A nanobody against a Sphingobacterium dockerin domain-containing protein

One leucine, in a helical stretch of the target, is touched by all three binding loops (CDRs) of the starting nanobody. The target is a dockerin domain-containing protein from Sphingobacterium, possibly just one domain of it. Every structure here is computed rather than measured, as is every verdict on whether binding rises, falls or holds.

Target sequence: MATQWYSFTGGNPADSNNYTAVGGTAPTCSSPTQQLCAIFTDNDVNGDADLNLIALEMVQALQSQANTTNVILKRR

Starting nanobody: QVQLVESGGGSAQPGGSLRLSCAVSGSLSDLVAVGWFRQAPGKQRELVARIYSLGGPTNYADSVKGRFTISRDNGWNTVYLQSNSLKPEDSAVYYCNVYTTSRENWRPYDYWGQGTQVTVSS

Structure prediction before any mutation:
């Protein structure tokens, strides 16, 4: 089972096509923590980011405007 | 803590069917997903099918779409894999998986059964 960082490339955050795999090291994300930058999650069956495993954490991070363990935010 | 016991594996002829079951016990309050993985000799373990506790589409590997169906009971205490139109390349050890995350620190936990062998004659 492969877990890695995915950078959010803009657009609809619920669409796995808007994420690009970037490997085991978190990408650099500019402060302050305001919008989605990157997530750490499993590959789905197609090798894309499995958003259904991390959705609740993404909601928490965005509501709090703060990074969580597996969700990194960036400036607007 | 979550414990998983798979059953229903065995031998099949090409074109045959097997129904795999997974008994799930323990605390499921942090449940995120249940699924089936498989590992053939010399290969990496691969996701076969996964159901998410919050809903959304059930995910199937392309190699099993239309042939395999994952399901579960209402309480998430039993997970099934109906495996139809079996092929020799489906031969593998099949593992039930439960995925949880801590709501305090979002730490993921994977729980695995011991696996059940499926062998489809060539």
């Amino acid at each position: 089972m492969a877990t890695q960082w995915y950078s959010f490339t803009g657009g609809n955050p619920a669409d796995s096509n808007n994420y690009t795999a970037v490997g085991g090291t978190a990408p650099t994300c500019s402060s302050p923590t305001q919008q989605l930058c990157a997530i750490f999650t499993d590959n789905d069956v197609n090798g894309d980011a499995d958003l259904n495993l991390i959705a609740l954490e993404m909601v928490q991070a965005l509501q709090s405007q703060a990074n969580t363990t597996n969700v990194i935010l960036k400036r607007r | 803590q979550v414990q998983l016991v798979e059953s229903g594996g065995g031998s099949a002829q090409p074109g045959g069917s097997l129904r795999l079951s997974c008994a799930v016990s323990g605390s499921l309050s942090d449940l995120v997903a249940v699924g089936w993985f498989r590992q053939a000799p010399g290969k990496q373990r691969e996701l076969v099918a996964r159901i998410y506790s919050l809903g959304g589409p059930t995910n199937y590997a392309d190699s099993v779409k239309g042939r395999f169906t994952i399901s579960r009971d209402n309480g998430w205490n039993t997970v099934y894999l109906q495996s139809n139109s079996l092929k020799p390349e489906d031969s593998a050890v099949y593992y039930c998986n439960v995925y949880t995350t801590s709501r305090e620190n979002w730490r993921p936990y994977d729980y695995w059964g011991q696996g059940t062998q499926v062998t489809v004659s060539s």

Numbering is sequential along each chain and follows no antibody scheme. The leucine is target Leu53. Each round edits the parent, meaning the best binder so far.

Round 1. Q: What happens to predicted affinity when p.Tyr99Arg, p.Thr101Lys and p.Pro108Phe are introduced into CDR3? A: It rises, and this variant becomes the parent. Where Tyr99 lies against target Leu53, Arg99 forms a salt bridge with target Asp42. Positions 101 and 108 previously make no steady contact. Now Lys101 pairs with target Glu57 and hydrogen-bonds to the Leu53 backbone, while Phe108 covers Leu53, which binder Arg50 releases. Matching acids with positive charges while keeping the leucine covered probably helps, though the edits share the credit.

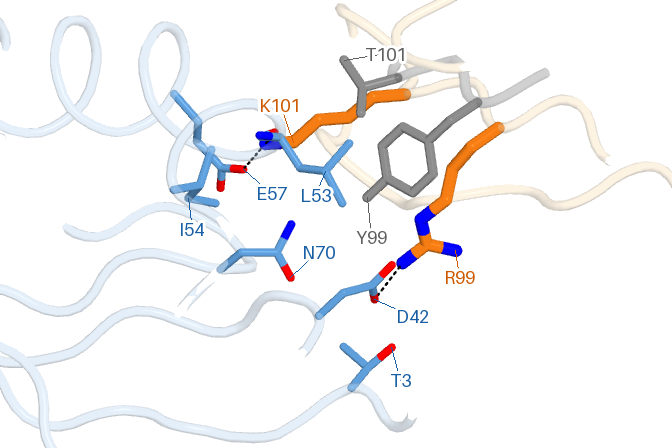
Edits p.Tyr99Arg and p.Thr101Lys, with old side chains gray, new ones orange and target residues, including Asp42, Leu53 and Glu57, blue. Here and below, any dashes link polar atoms that lie close in one sampled model; the text goes by what most predictions agree on, which may be fewer bonds.

Round 2. Q: Do p.Gly55Thr, p.Arg99Gln and p.Trp106Arg give better predicted affinity than the parent has? A: No, far poorer, and no reliable pose emerges. Neutral glutamine cannot reproduce the salt bridge to target Asp42. Arginine lacks the broad ring that Trp106 rests on target Glu57, Gln60 and Thr68. Either loss could matter, whereas Gly55 in CDR2 has no steady contact to lose.

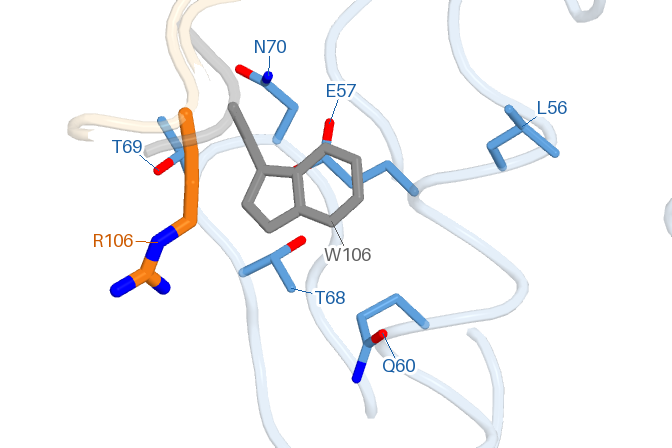
Edit p.Trp106Arg, laid onto the parent's pose near target Glu57, Gln60 and Thr68.

Round 3. Q: Is the variant with p.Asn59Trp and p.Arg99Met predicted to bind better, worse or the same as the parent? A: Much worse, and its placement is uncertain. Tryptophan adds bulk where Asn59 in CDR2 meets target Val45. Methionine offers much of arginine's length but no charge for target Asp42, which may be the costlier change.

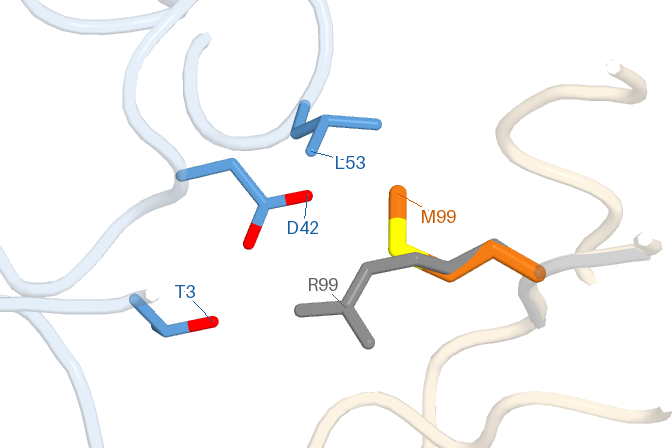
Edit p.Arg99Met, laid onto the parent's pose near target Thr3, Asp42 and Leu53.

Round 4. Q: Do p.Gly55Asp and p.Arg99Ile weaken or strengthen modelled binding? A: They weaken it greatly, and the binder docks differently. Asp55, like the glycine, finds no steady partner. Ile99 gives up the bridge to target Asp42 and only grazes target Asn70, suggesting that the bridge helps orient the binder.

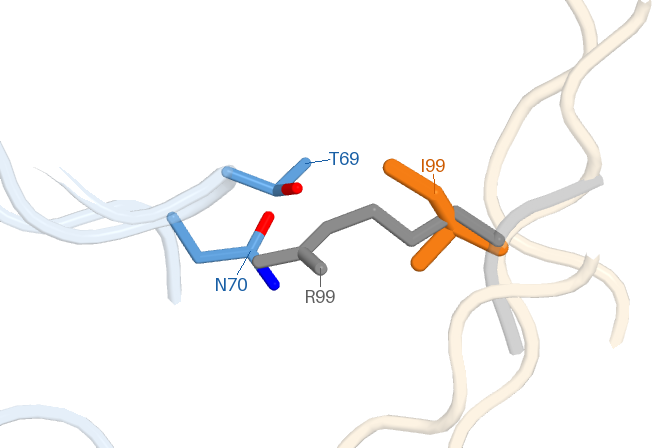
Edit p.Arg99Ile near target Thr69 and Asn70, with the old binder laid onto the new pose.

Round 5. Q: Can you tell me whether p.Arg50Leu, p.Pro57Leu and p.Trp106Val improve or worsen predicted binding? A: They worsen it sharply, leaving no dependable pose. Arg50 in CDR2 bridges target Asp42 and Asp50, which leucine cannot do, and valine is too small to span Trp106's patch. Both seem likelier causes than replacing Pro57, which only brushes target Asn52.

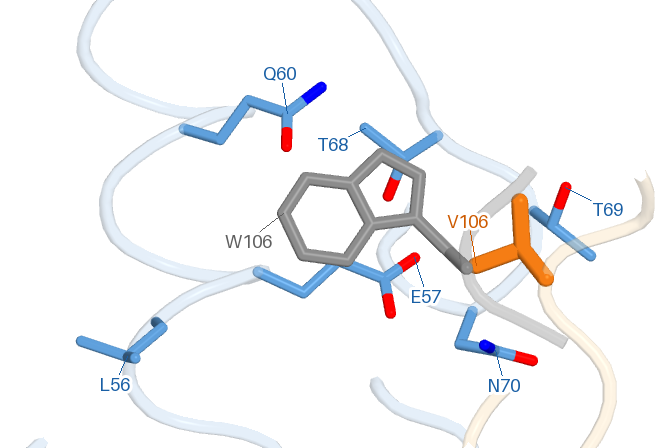
Edit p.Trp106Val near target Glu57, Gln60 and Thr68.

Round 6. Q: Is my colleague right that p.Leu54Ile, p.Pro57Ile and p.Asn105Thr give poorer predicted binding than the parent's? A: No, the variant is predicted to bind more strongly and becomes the parent. In CDR2, Ile54 keeps the contact with target Leu56, and Ile57 sits against target Asn52, which proline hardly reaches. In CDR3, Thr105 preserves the backbone hydrogen bond to target Thr69, and Phe108 now also meets target Asn70. Fuller packing plausibly explains the gain.

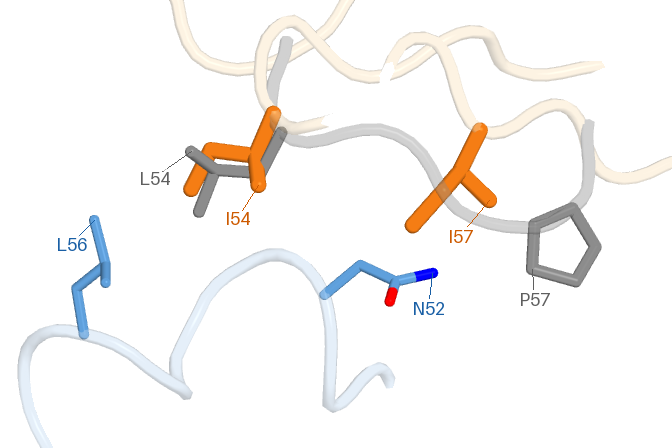
Edits p.Leu54Ile and p.Pro57Ile beside target Asn52 and Leu56.

Round 7. Q: What happens to predicted affinity with p.Tyr52His, p.Thr105Ile and p.Phe108Asp? A: It falls steeply, and no pose can be trusted. Tyr52 in CDR2 hydrogen-bonds to target Asp50 and lies against target Asn52 and Leu53, a reach histidine may lack. Aspartate puts a charge where Phe108 covers Leu53. The bond from position 105 to target Thr69 uses backbone, so should depend less on the side chain.

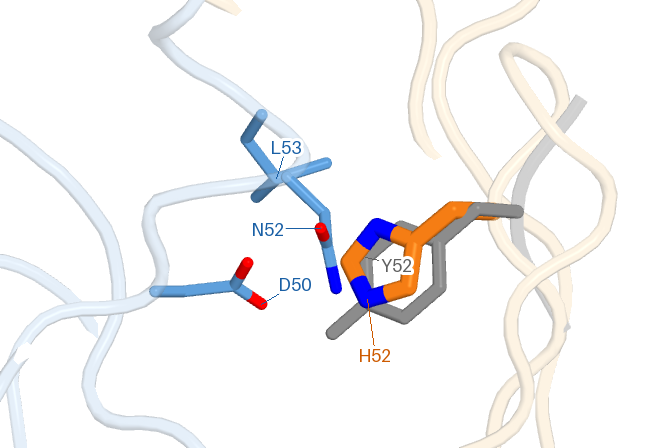
Edit p.Tyr52His, laid onto the parent's pose near target Asp50, Asn52 and Leu53.

Round 8. Q: Do p.Val32Phe, p.Ala33Val and p.Arg99Thr give better expected affinity than the parent has? A: No, much poorer. In CDR1, Phe32 loses valine's contact with target Leu53, and Val33, like alanine, just skims it. Thr99 touches target Met1 but forfeits both the Asp42 bridge and the hydrogen bond that this parent's Arg99 makes to target Thr3. New contacts elsewhere, with target Met1, Asn43 and Leu56, apparently cannot compensate.

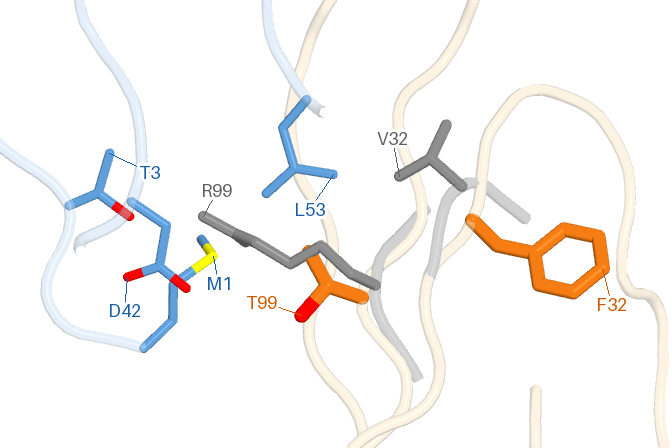
Edits p.Arg99Thr and p.Val32Phe near target Met1, Thr3, Asp42 and Leu53.

Round 9. Q: Is the variant with p.Arg50Gly, p.Ile54Leu and p.Arg99Gln modelled as a better, worse or equal binder? A: Far worse, with no convincing pose. Leucine at 54 packs against target Leu56 in earlier parents, so suspicion falls on removing both arginines that pair with target Asp42.

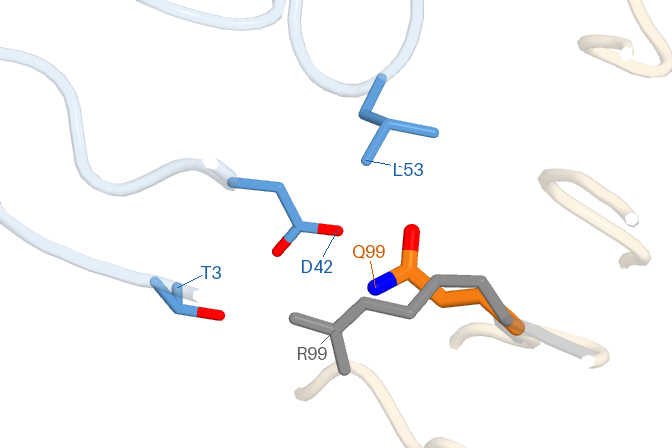
Edit p.Arg99Gln, laid onto the parent's pose near target Thr3, Asp42 and Leu53.

Round 10. Q: Do p.Val32Glu, p.Asn59Trp and p.Arg107Gln weaken or strengthen predicted binding? A: They weaken it greatly. Glu32 scarcely reaches target Leu53, and Gln107 in CDR3 loses a faint touch on target Thr69. Trp59 meets target Asp44 as well as Val45, but framework Leu47 leaves Val45, perhaps crowded out. Arg99 trades target Thr3 for Leu53, and Lys101 stops packing against target Glu57. Shifting charge toward negative may also suit this acidic site poorly.

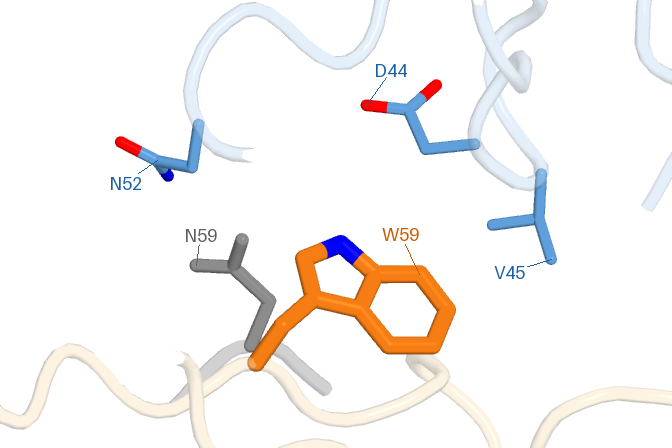
Edit p.Asn59Trp near target Asp44, Val45 and Asn52.

Round 11. Q: Can you tell me whether p.Arg50Lys, p.Ile57Tyr and p.Arg99His improve or worsen computed binding? A: They worsen it substantially, although Lys50 keeps the bridges to target Asp42 and Asp50. His99, shorter and usually neutral, hydrogen-bonds to Asp42 without forming a salt bridge. Tyr57 makes only slight contact with target Asn52, and binder Ile54 leaves target Leu56. A hydrogen bond seems a poor substitute for charge, though looser packing could contribute.

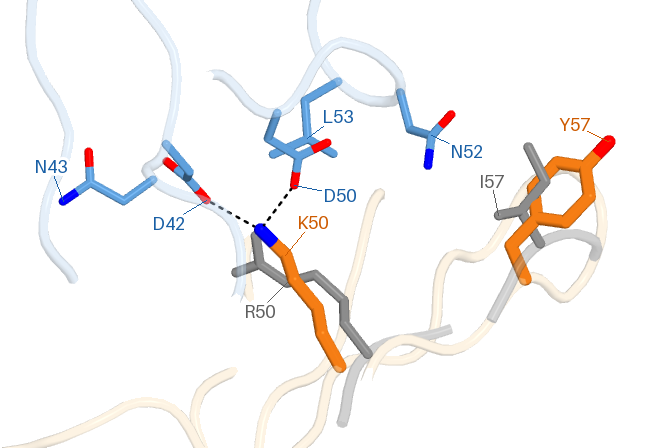
Edits p.Arg50Lys and p.Ile57Tyr near target Asp42, Asp50 and Asn52.

Round 12. Q: Is it true, as my colleague thinks, that p.Val32Gln, p.Tyr52Phe and p.Ile54Val lower predicted affinity? A: Yes, by a wide margin. Phe52 keeps the ring contacts but has no hydroxyl to bond with target Asp50. Gln32 and Val54 only graze target Leu53 and Leu56, respectively. Packing against target Val45, Glu57 and Asn70 thins too, so several losses may add up.

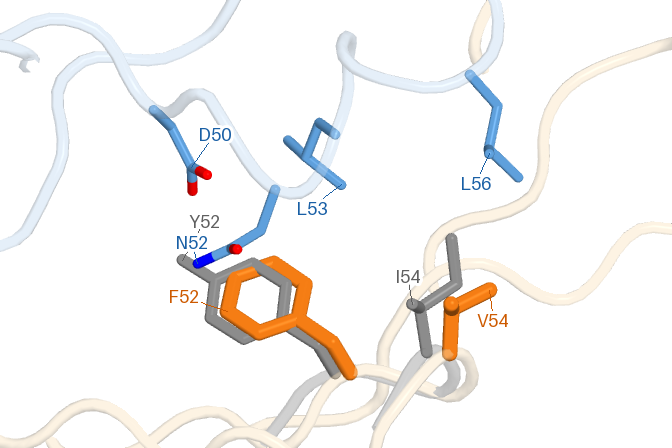
Edits p.Tyr52Phe and p.Ile54Val near target Asp50, Leu53 and Leu56.

Round 13. Q: What happens to expected affinity when p.Tyr52Phe, p.Arg107Lys and p.Phe108Leu are introduced? A: It drops heavily, and the pose is unresolved. Lys107 conserves charge at a marginal contact. Likelier causes are the missing hydroxyl for target Asp50 and the smaller surface Leu108 offers target Leu53 and Asn70.

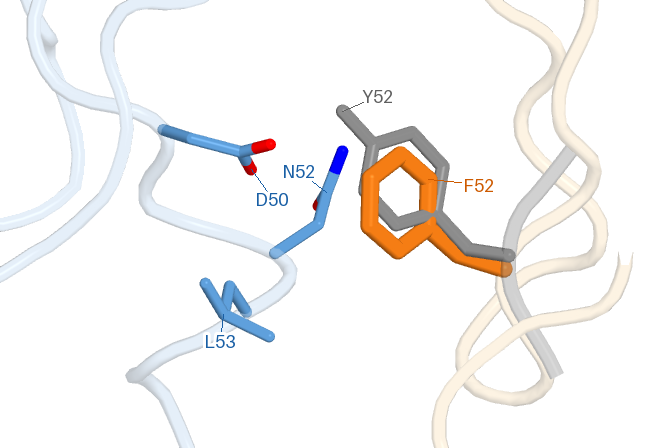
Edit p.Tyr52Phe beside target Asp50, Asn52 and Leu53.

Round 14. Q: Do p.Tyr52Leu, p.Asn59Asp and p.Thr105Leu give better modelled affinity than the parent has? A: No, far poorer, without a credible pose. Leu52 has neither ring nor hydroxyl for target Asp50, and Asp59 brings negative charge toward target Val45 and its acidic neighbor Asp44. The effect of Leu105 on the bond to target Thr69 is unknown.

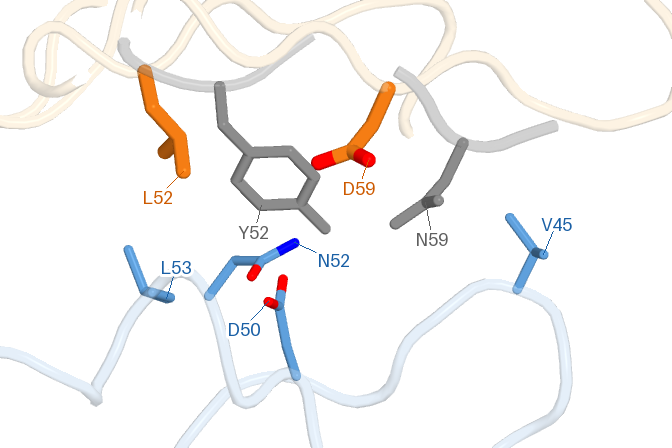
Edits p.Tyr52Leu and p.Asn59Asp near target Val45, Asp50 and Leu53.

Round 15. Q: Is the variant with p.Ser53Ala and p.Asp110Asn predicted to bind better, worse or the same? A: Better, and it becomes the parent. Neither binder position, 53 in CDR2 or 110 in CDR3, steadily touches the target before or after, so contacts do not explain this. Removing a negative charge might favor an acidic site, or the loops might settle differently.

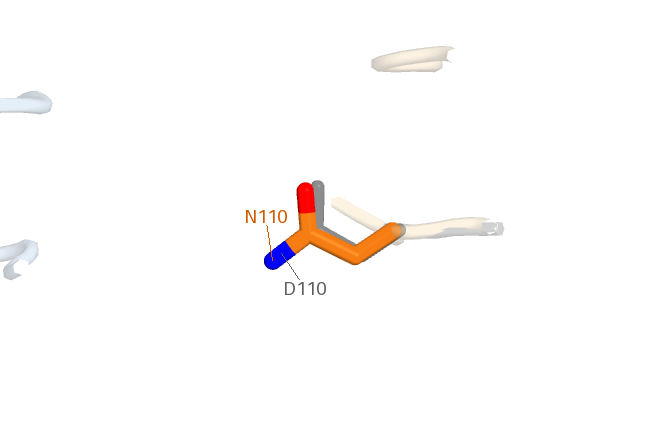
Edit p.Asp110Asn, with no target residue close enough to be drawn.

Round 16. Q: Do p.Arg50Lys, p.Tyr52Arg and p.Asn59Gly weaken or strengthen computed binding? A: They weaken it severely, and no firm pose is found. Lys50 can maintain both bridges, as round 11 shows. Arg52, however, removes the ring lying against target Asn52 and Leu53, and Gly59 has no side chain for target Val45. Extra positive charge apparently cannot replace that fit.

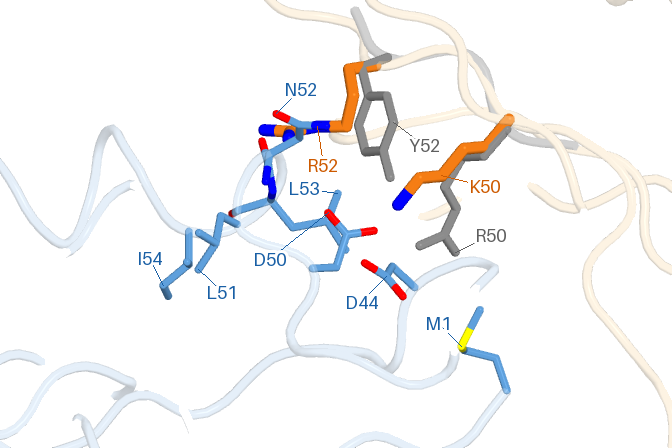
Edits p.Tyr52Arg and p.Arg50Lys, laid onto the parent's pose near target Asp50, Asn52 and Leu53.

Round 17. Q: Can you tell me whether p.Arg50His, p.Ile57Leu and p.Lys101Arg improve or worsen predicted binding? A: They worsen it greatly, leaving the placement in doubt. Histidine is probably too short and weakly charged to bridge target Asp42 and Asp50. Leu57 changes the shape facing target Asn52, and Arg101, though still positive, may not fit lysine's place between target Glu57 and the Leu53 backbone.

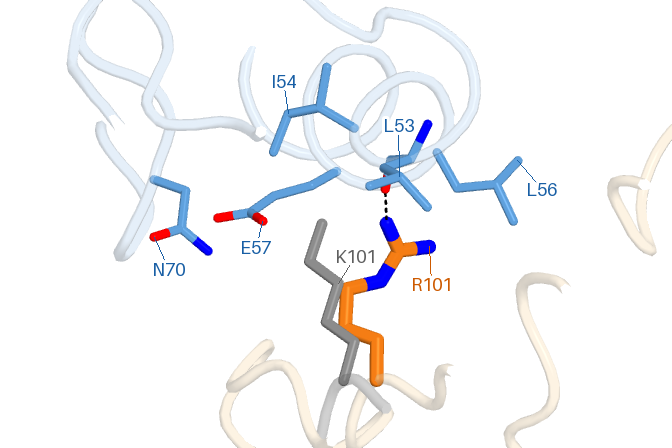
Edit p.Lys101Arg near target Leu53 and Glu57.

Round 18. Q: Is my colleague right to expect poorer binding with p.Arg50Met, p.Ile54Thr and p.Phe108Asn? A: Yes, predicted binding is far poorer, and the pose shifts. Met50 loses both salt bridges, Thr54 loses target Leu56, and Asn108 leaves target Leu53 while hardly touching target Asn70. Contacts with target Asn52 and Thr3 also disappear, consistent with a binder that has lost both charged and hydrophobic anchors.

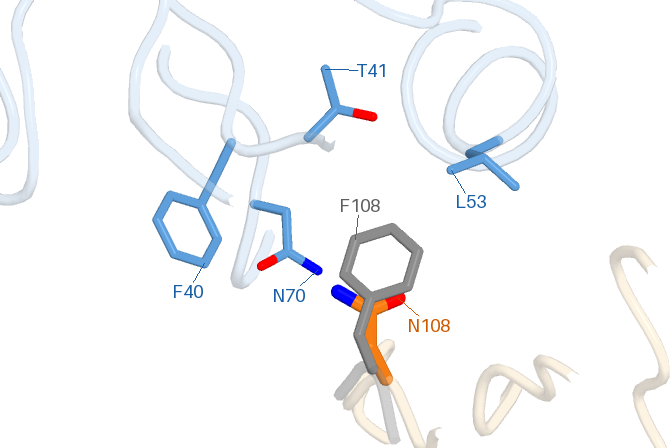
Edit p.Phe108Asn near target Leu53 and Asn70.

Round 19. Q: What happens to predicted affinity with p.Lys101Arg, p.Trp106Arg and p.Phe108Ile? A: It falls a long way, with no trustworthy pose. CDR3 loses two rings, Trp106 against target Glu57 and Gln60, and Phe108 against target Leu53 and Asn70. That probably strips away much packing, and the part played by Arg101 cannot be separated.

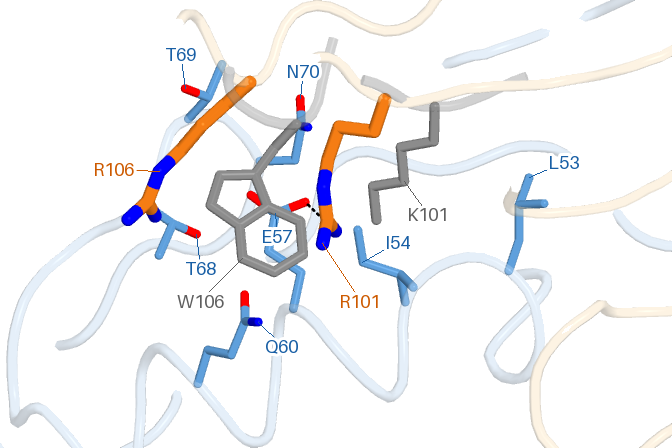
Edits p.Trp106Arg and p.Lys101Arg near target Leu53, Glu57 and Gln60.

The best design is the round 15 variant, carrying the edits of rounds 1, 6 and 15. It is predicted to bind far better than the starting nanobody, and its modelled interface is confident.

Final nanobody: QVQLVESGGGSAQPGGSLRLSCAVSGSLSDLVAVGWFRQAPGKQRELVARIYAIGGITNYADSVKGRFTISRDNGWNTVYLQSNSLKPEDSAVYYCNVRTKSRETWRFYNYWGQGTQVTVSS

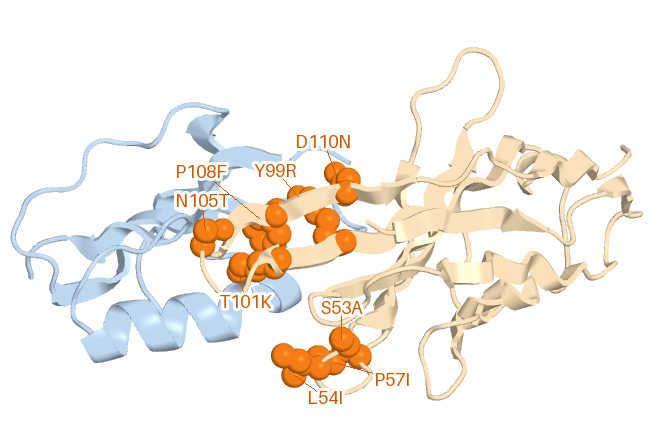
The whole final complex, with the target pale blue, the binder pale orange and side chains that differ from the start as orange spheres.

What does this target want? Edits always come in groups, so each preference is an inference. The predictions favor long, positive side chains facing its acids: binder Arg50 for target Asp42 and Asp50, Arg99 for Asp42 and Thr3, and Lys101 for Glu57 and the Leu53 backbone.

They also favor close packing around target Leu53, supplied by binder Val32, Phe108 and Tyr52, whose hydroxyl also bonds to target Asp50. Binder Trp106 provides a broad ring for target Glu57 and Gln60, while isoleucines at 54 and 57 fit target Leu56 and Asn52. Binder positions 105 and 106 make backbone hydrogen bonds with target Thr69 and Asn70. Framework Phe37 and Leu47, with Asn59, cover the target's Met1, Asp44 and Val45 between them.

The predictions disfavor variants that remove the charge at binder positions 50 or 99, replace the aromatics at 52, 106 or 108, put bulky or polar residues at 32, or add acids facing the site. Even swaps that conserve charge or hydrophobicity appear in much poorer variants, so shape seems to matter alongside chemistry.